Designing a minibinder against a proteasome beta subunit

The target, proteasome subunit beta: MAAPSRNPIVTGTSVLAIKFDGGVVIAADTLGSYGSLARFRDIRRLVSVGNQTVVGASGDVADFHSMKDTLDELEVENREYDDEHTIKPKAIFSFLTRVLYNRRSRMNPLWNSFVVAGVQDGEPFLGTTDKVGVAFTEDTIATGYGAYIALPLLRNALESNDGPLTRDQAVAEIEKCCKVLFYRDARSLNRYEVAVITAAGVEMFEPKAMETDWSIATMVRGYE

The starting binder, 64 residues long: RLKKMSDEELEKKFEELMEELKKAPPSEREKYYIKMFILINRIDNPEAYDKAQDELMKIEEEEQ

Modelled complex:
């Protein structure tokens, strides 16, 4: 049945993403917060769709799981045609935007911001769409508190580089930003998952903890 | 079924789904939107594609 409340209950925070030459990197920590409580530590917030797209979610975890069920239905329906057609990132972006719009128009919003990362016709695609009707594409995206802390770093990485980033540079920059968020955002967790999308498909890495510098940690008590 | 459907077959299936959607109770309409969305993504003919998109958009607007 429909969710019982229009207020989010368990929420995920920032999703970070950046384009590189031939692909996109997207990351999110695995924290589900209940209010200020770090309640669940293994909530996956990235889901692959059609082997060329990853969707990342901020906001209400239950609403995200409902959307994941819908995305699974898209994949099932697409497979029934048995014609090798794959669902394109731009199509997923449009689909999510329409669902968010329709739910908001019916006074029953999905309480999410989604990041859609993929490769279509050899070109990276990166977009974000949310419950208040904000939808756009960009070379760097960060949701939640990440927009204040991580987005400037992601943009600087692109702007200071001669040409597009390589895959390894993009992954390194995303992991740096995850570490900075862990130190600066009280609603974050030192456990994150990363996905890399290229024309070859989606690489989804197992969640891992960032390396910490214990000498710095013991000198600066409030940076967790 | 080993080969993709022709544009004529896709158009006919789209019309059938449209009629089913109009008769469906509100709780069942999402599955028809999913079916129509996936079907539209297979239309090669640009005129037929644009027509199907316009029809789906009109239905979504009417439901608000």
């Amino acid at each position: 049945m429909a969710a019982p409340s229009r207020n989010p209950i368990v929420t995920g925070t920032s999703v970070l993403a950046i384009k590189f030459d031939g692909g996109v990197v997207i990351a999110a920590d695995t924290l589900g917060s209940y209010g200020s409580l770090a309640r669940f530590r293994d909530i996956r917030r990235l889901v692959s769709v059609g082997n060329q797209t990853v969707v990342g979610a901020s906001g209400d975890v239950a609403d995200f799981h409902s959307m994941k069920d819908t995305l699974d239905e898209l994949e099932v329906e697409n497979r029934e045609y048995d014609d090798e057609h794959t669902i394109k990132p731009k199509a997923i972006f449009s689909f999510l935007t329409r669902v968010l719009y329709n739910r908001r128009s019916r006074m029953n919003p999905l309480w999410n911001s989604f990041v859609v990362a993929g490769v279509q016709d050899g070109e990276p695609f990166l977009g974000t769409t949310d419950k208040v009707g904000v939808a756009f594409t960009e070379d760097t995206i960060a949701t939640g508190y990440g927009a204040y802390i991580a987005l400037p770093l992601l943009r600087n990485a692109l702007e200071s580089n001669d040409g597009p980033l390589t895959r390894d540079q993009a992954v390194a920059e995303i992991e740096k930003c995850c570490k900075v968020l862990f130190y600066r955002d009280a609603r974050s967790l030192n456990r994150y998952e990363v996905a890399v999308i290229t024309a070859a498909g989606v690489e989804m890495f197992e969640p891992k903890a960032m390396e910490t510098d214990w000498s710095i940690a013991t000198m600066v008590r409030g940076y967790e | 079924r080993l080969k993709k459907m022709s544009d004529e077959e896709l158009e006919k299936k789209f019309e059938e789904l449209m009629e089913e959607l109009k008769k469906a109770p509100p709780s069942e309409r999402e599955k028809y939107y999913i079916k129509m969305f996936i079907l539209i993504n297979r239309i090669d003919n640009p005129e037929a594609y644009d027509k199907a998109q316009d029809e789906l958009m009109k239905i979504e607007e009417e439901e608000q």

The site consists of two target helices and the loop between them, D82 to K88. One helix presents L74, E77, N78 and Y81, and the other A91, F95 and R98. The binder lays its second helix across this surface, while its third reaches R98. Residues numbered above 64 are the target's, and all others named here are the binder's.

All structures and changes in binding described here are predictions rather than measurements. Each candidate is made from the incumbent, the best design so far, and compared with it.

What does K35R+F37Y do? K35 forms a salt bridge with E77, and F37 rests against L74, A91 and F95. The pair is predicted to destabilize the complex and is dropped. The candidate has no reliable pose, so the contacts cannot show which mutation is responsible.

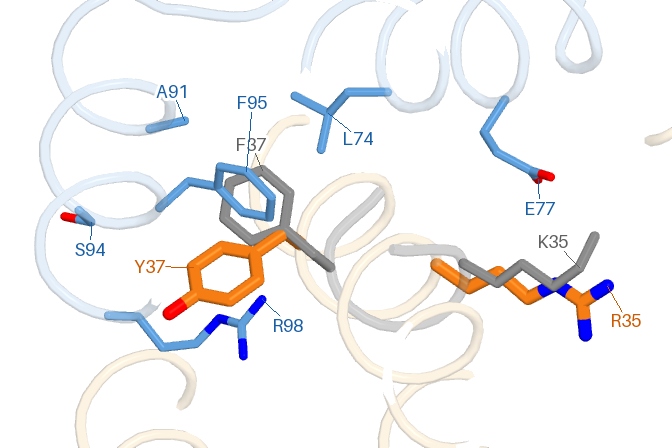
K35R and F37Y, with old side chains in gray, new ones in orange and target residues, including L74, E77 and F95, in blue. Only one of the repeated predictions is pictured each time, with dashes for its possible hydrogen bonds; only those that persist from model to model count as bonds in the text.

How does K35Y+R42H fare? K35 pairs with E77, while R42 hydrogen-bonds to N78, lies against Y81 and H85, and forms a salt bridge with D83. Predicted binding diminishes. The pose is uncertain, but giving up positive charge beside the target's acidic residues is a plausible cause.

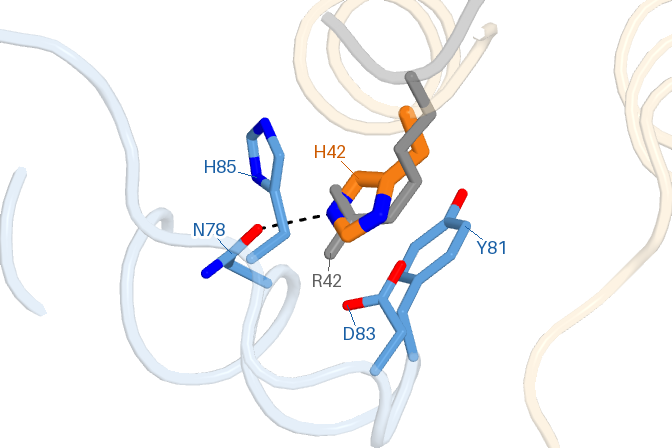
R42H beside target residues N78, Y81, D83 and H85.

What about F37Y+L39I+E60L? F37 covers the patch around F95, L39 touches Y81, and E60 forms a salt bridge with R98. Together they are predicted to destabilize the complex severely. No dependable pose emerges. Leucine cannot pair with R98 as glutamate does, which may be part of the cost.

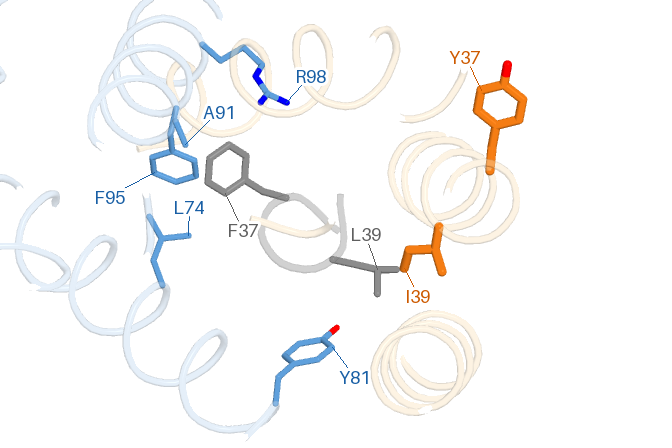
F37Y and L39I with target residues L74, Y81 and F95.

Does M57K matter? M57, on the third helix, has no lasting contact with the target. The mutation is predicted to diminish binding sharply. The model cannot place this candidate with confidence, and the contacts offer no explanation.

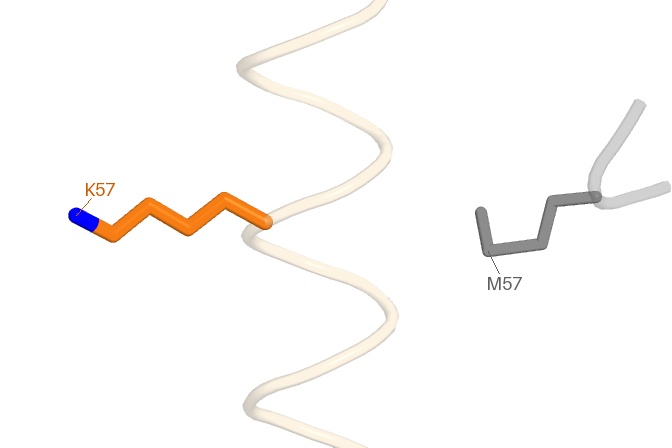
M57K, with no target residue close enough to draw.

What follows from R1M+N41W+R42Y? R1 grazes E80 and Y81, N41 makes a backbone hydrogen bond to H85, and R42 links N78, Y81, D83 and H85. The prediction is a much less stable complex, with no trustworthy pose. Two aromatic rings may crowd the target's loop, and tyrosine cannot supply the charge that pairs with D83.

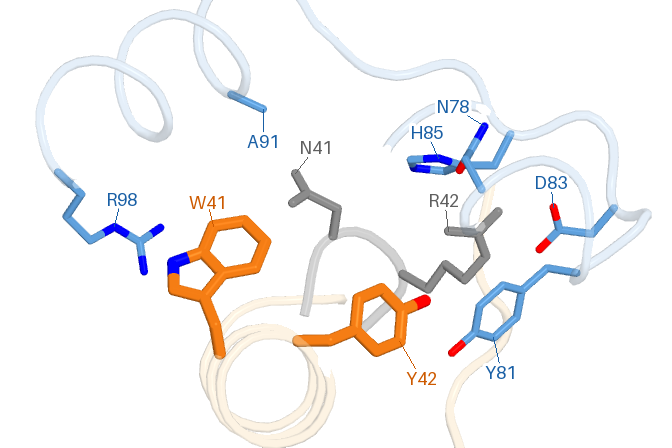
N41W and R42Y near target residues N78, Y81, D83 and H85.

How does the complex respond to L2E+I38L? L2 brushes D82, and I38 nestles among L74, E77, N78, Y81 and I87. Predicted binding falls steeply, and the pose is unresolved. Glutamate might repel D82, or leucine, which branches farther from the backbone than isoleucine, might fit the pocket poorly.

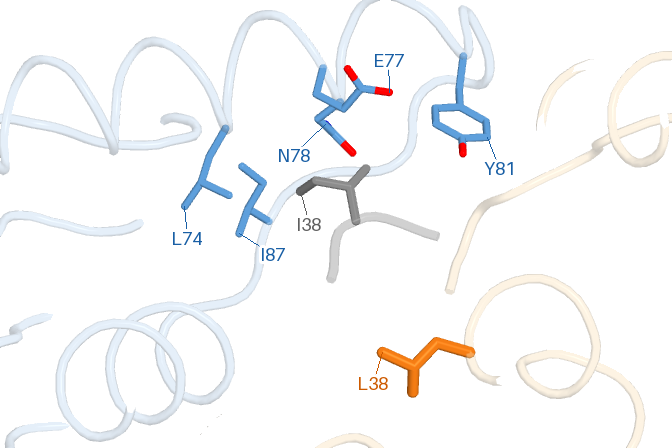
I38L among target residues L74, E77, N78, Y81 and I87.

What is the effect of F37Y+N41S? F37 lies on L74, A91 and F95, and N41 has its backbone hydrogen bond to H85. Predicted binding is essentially unchanged, so the incumbent stays. Y37 keeps only the F95 contact, and S41 hydrogen-bonds to H85. Both appear tolerable, although their effects could offset each other.

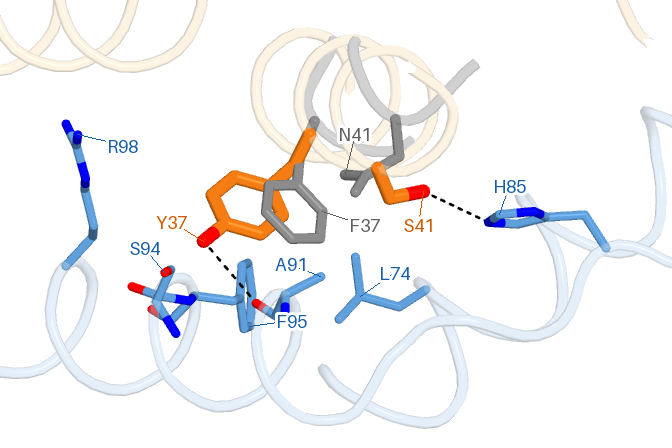
F37Y and N41S with target residues L74, H85, A91 and F95.

Where does I34L+F37R+E60L lead? I34 sits against E73, L74 and E77, F37 against the patch around F95, and E60 against R98. The combination is predicted to destabilize the complex greatly. Without a firm pose the cause is unclear, but it replaces a ring with a charge on a hydrophobic surface and removes the partner of R98.

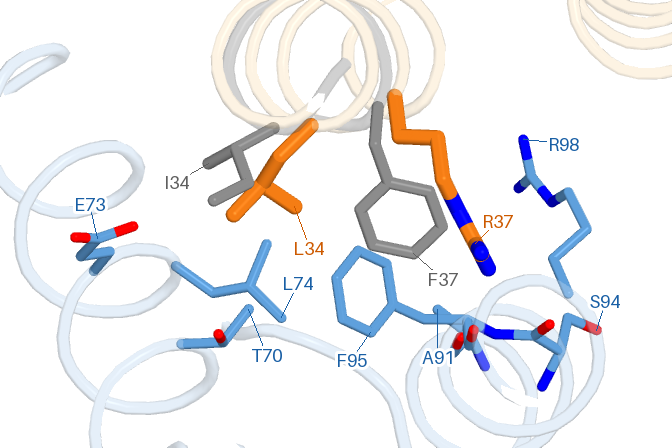
I34L and F37R near target residues E73, L74, A91 and F95.

What does Y33F change? Y33, on the second helix, makes no consistent contact with the target. Removing its hydroxyl is predicted to boost binding, and this candidate becomes the incumbent. F33 has no consistent contact either, so the interface does not explain the gain.

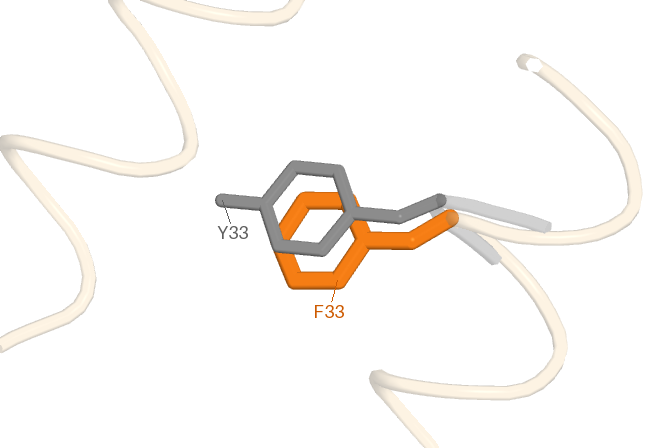
Y33F, with no target residue within drawing range.

How about R1K+R42W? In the incumbent, R1 touches D82, and R42 keeps its network with N78, Y81, D83 and H85. A large loss of binding is predicted, with no reliable pose. R1K preserves its charge, so R42W is the likelier cause: tryptophan offers neither arginine's charge nor its array of hydrogen-bond donors.

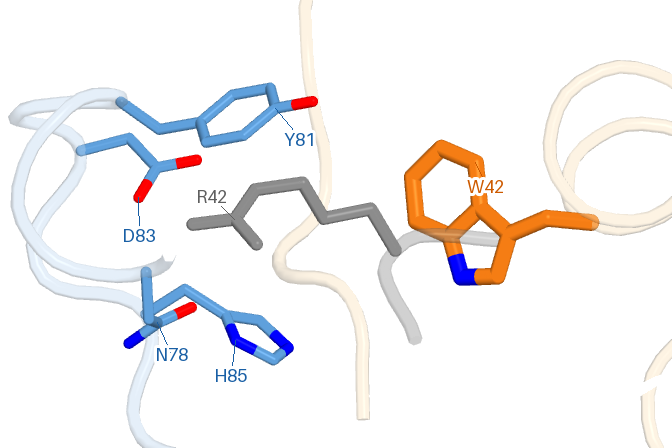
R42W beside target residues N78, Y81, D83 and H85.

What happens with K35Y+E60Y? K35 and E60 form salt bridges with E77 and R98, respectively. The two tyrosines are predicted to destabilize the complex. Y35 still leans on E77, and Y60 lies against V99 and N102, but both salt bridges are gone. The new packing apparently does not repay that loss.

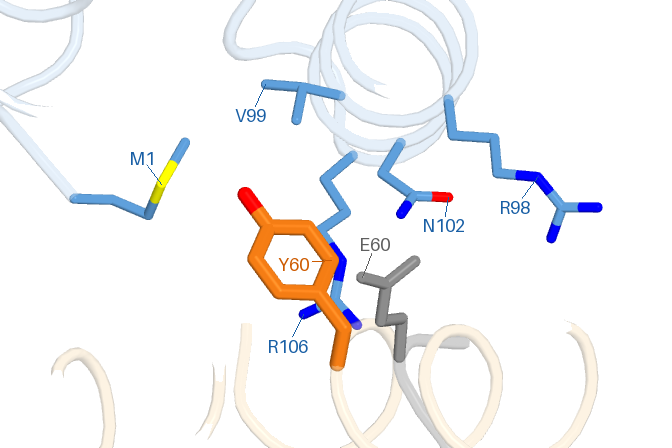
E60Y with target residues R98, V99, N102 and R106.

Does L39I make a difference? L39 rests on the ring of Y81. The mutation is predicted to diminish binding. I39 only skims Y81, suggesting that a side chain branched near the backbone reaches the ring less well.

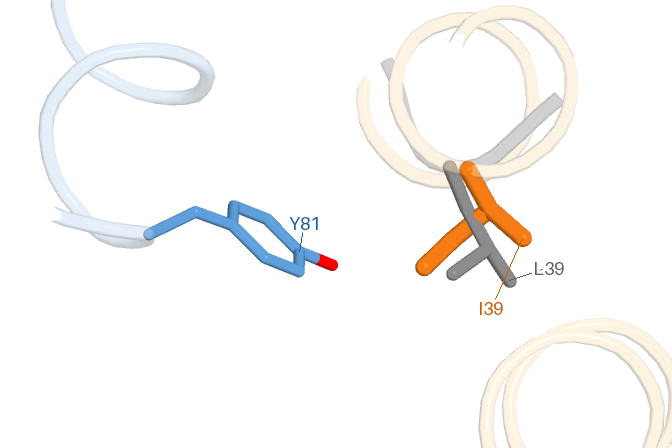
L39I next to target residue Y81.

And what of L39F? It replaces the same leucine against Y81. Here the predicted destabilization is large, and the pose is in doubt. Phenylalanine may be too bulky or rigid, so with the isoleucine result this points to shape mattering as well as hydrophobicity.

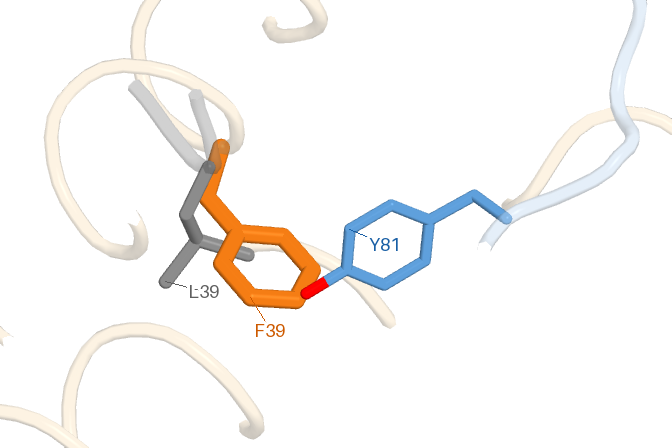
L39F next to target residue Y81.

What comes of I38V+N41D? I38 fills the pocket between L74 and Y81, and N41 meets H85 through a backbone hydrogen bond. The pair is predicted to stabilize the complex substantially and is carried forward. V38 retains the same neighbors. D41 hydrogen-bonds to H85, makes backbone hydrogen bonds with K88, and fits against I87, K88 and A91. Elsewhere, P26 gains R106, E30 leaves the like-charged E73 and meets V99, and F33 reaches F95, while F37 loses L74 and A91. A firmer hold on the loop probably reseats the helix, though neither mutation is tested alone.

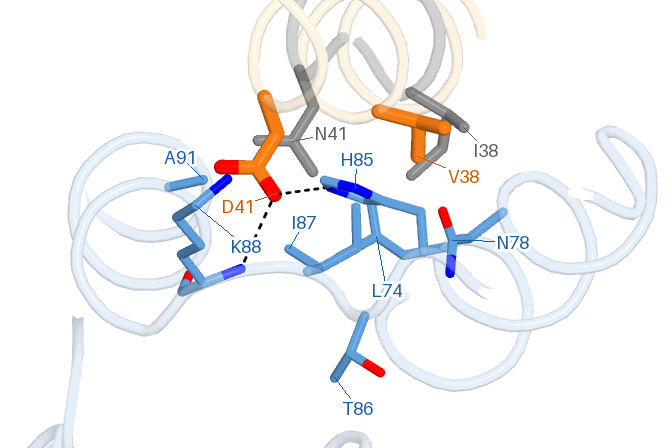
I38V and N41D with target residues L74, N78, H85, I87, K88 and A91.

How does F37Y+V38I+Y49F compare? F37 now lies on S94, F95 and R98, V38 occupies the pocket, and Y49 touches K90. These mutations are predicted to boost binding, giving a new incumbent. Y37 keeps the same partners, the restored I38 holds the pocket apart from I87, and F49 extends to A91 and S94, while Q53 loses its hydrogen bond to S94. Broader packing by F49 may help, but the credit cannot be divided. Valine 38 is evidently dispensable, which points toward D41 in the previous gain.

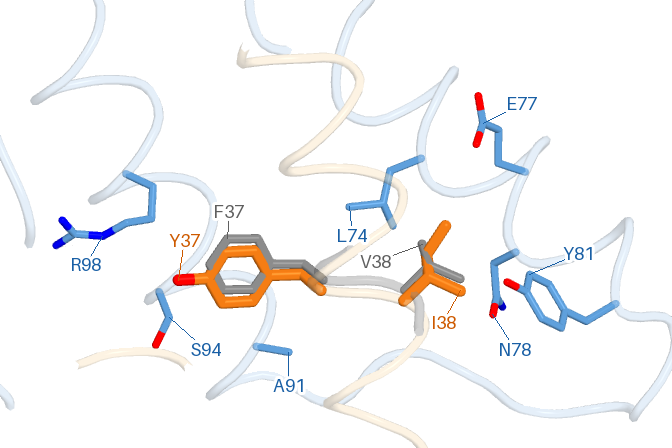
V38I and F37Y with target residues L74, N78, Y81, S94 and R98.

What does E55R do? E55, on the third helix, has no persistent target contact. Reversing its charge is predicted to diminish binding greatly. R55 finds no partner either. K35 gains packing against E77 and Q64 hydrogen-bonds to N102, but P26, E30 and F33 lose R106, V99 and F95, respectively. The effect seems indirect, perhaps a shift in how the binder sits.

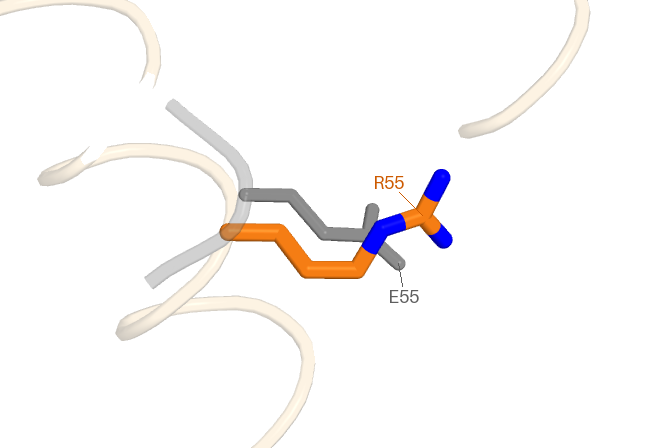
E55R, with no target residue near enough to show.

What is the result of S27E+I40M+M57K? S27 grazes R106, I40 has no regular contact, and M57 brushes R98. The complex is predicted to be less stable. None of the new side chains engages the target steadily. K13, K35 and E60 gain packing against Y81, E77 and R98, but the same P26, E30 and F33 contacts disappear. Lysine 57 might be repelled by R98, although the mutations are not separated here.

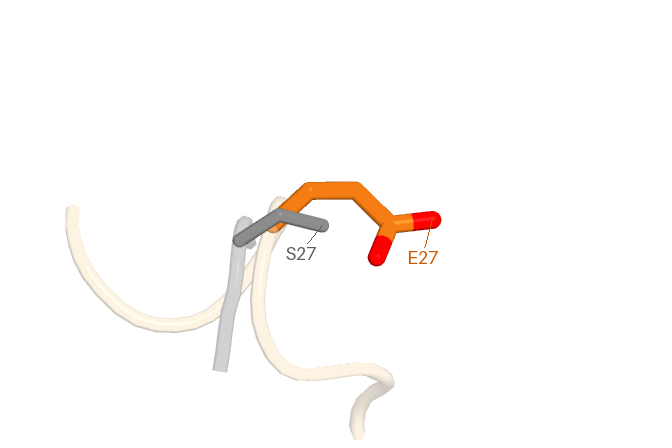
S27E, with no target residue close enough to draw.

How does S27E+E60H fare? S27 lightly touches R106, while E60 pairs with R98 and lies against Y101. Predicted binding drops markedly. E27 finds no steady partner, and H60 touches R98 and Y101 without a salt bridge. E63 pairs with R98 instead, yet the P26, E30 and F33 contacts are lost again. That loosened end of the second helix may account for the decline.

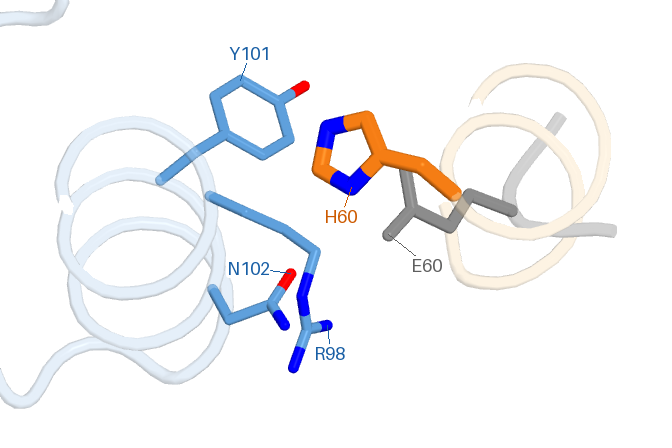
E60H with target residues R98, Y101 and N102.

The best design overall carries Y33F+F37Y+N41D+Y49F, with isoleucine back at position 38. It has a confidently modelled interface and is predicted to bind far more strongly than the start.

Its sequence: RLKKMSDEELEKKFEELMEELKKAPPSEREKYFIKMYILIDRIDNPEAFDKAQDELMKIEEEEQ

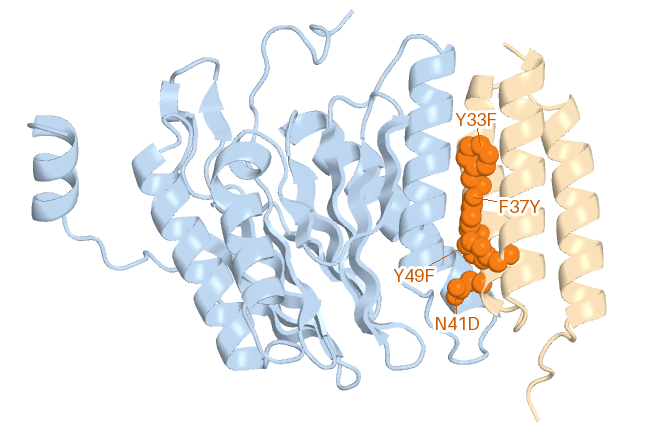
The whole final complex, with the target in pale blue, the binder in pale orange and side chains that differ from the start as orange spheres.

For this target, the predictions favor a helix with a hydrophobic face and a polar grip on the loop. I34 and a beta-branched residue at 38, isoleucine or valine, cover the area around L74, and leucine at 39 meets Y81. The target's second helix takes aromatic rings: phenylalanine at 33 and phenylalanine or tyrosine at 37 against F95 and R98, with F49 near A91 and S94. At the loop, the favored residues are aspartate at 41, which in the final model hydrogen-bonds to H85 and forms a salt bridge with K88, and arginine at 42 for N78 and D83. K35 and E60 supply the opposite charges for E77 and R98.

The predictions argue against aromatic replacements at 42 and against giving up the charges at 35 and 60, though that evidence comes from combined mutations. Single mutations argue against isoleucine or phenylalanine at 39 and against positive charge at 55 or 57, even though those two positions have little or no contact with the target.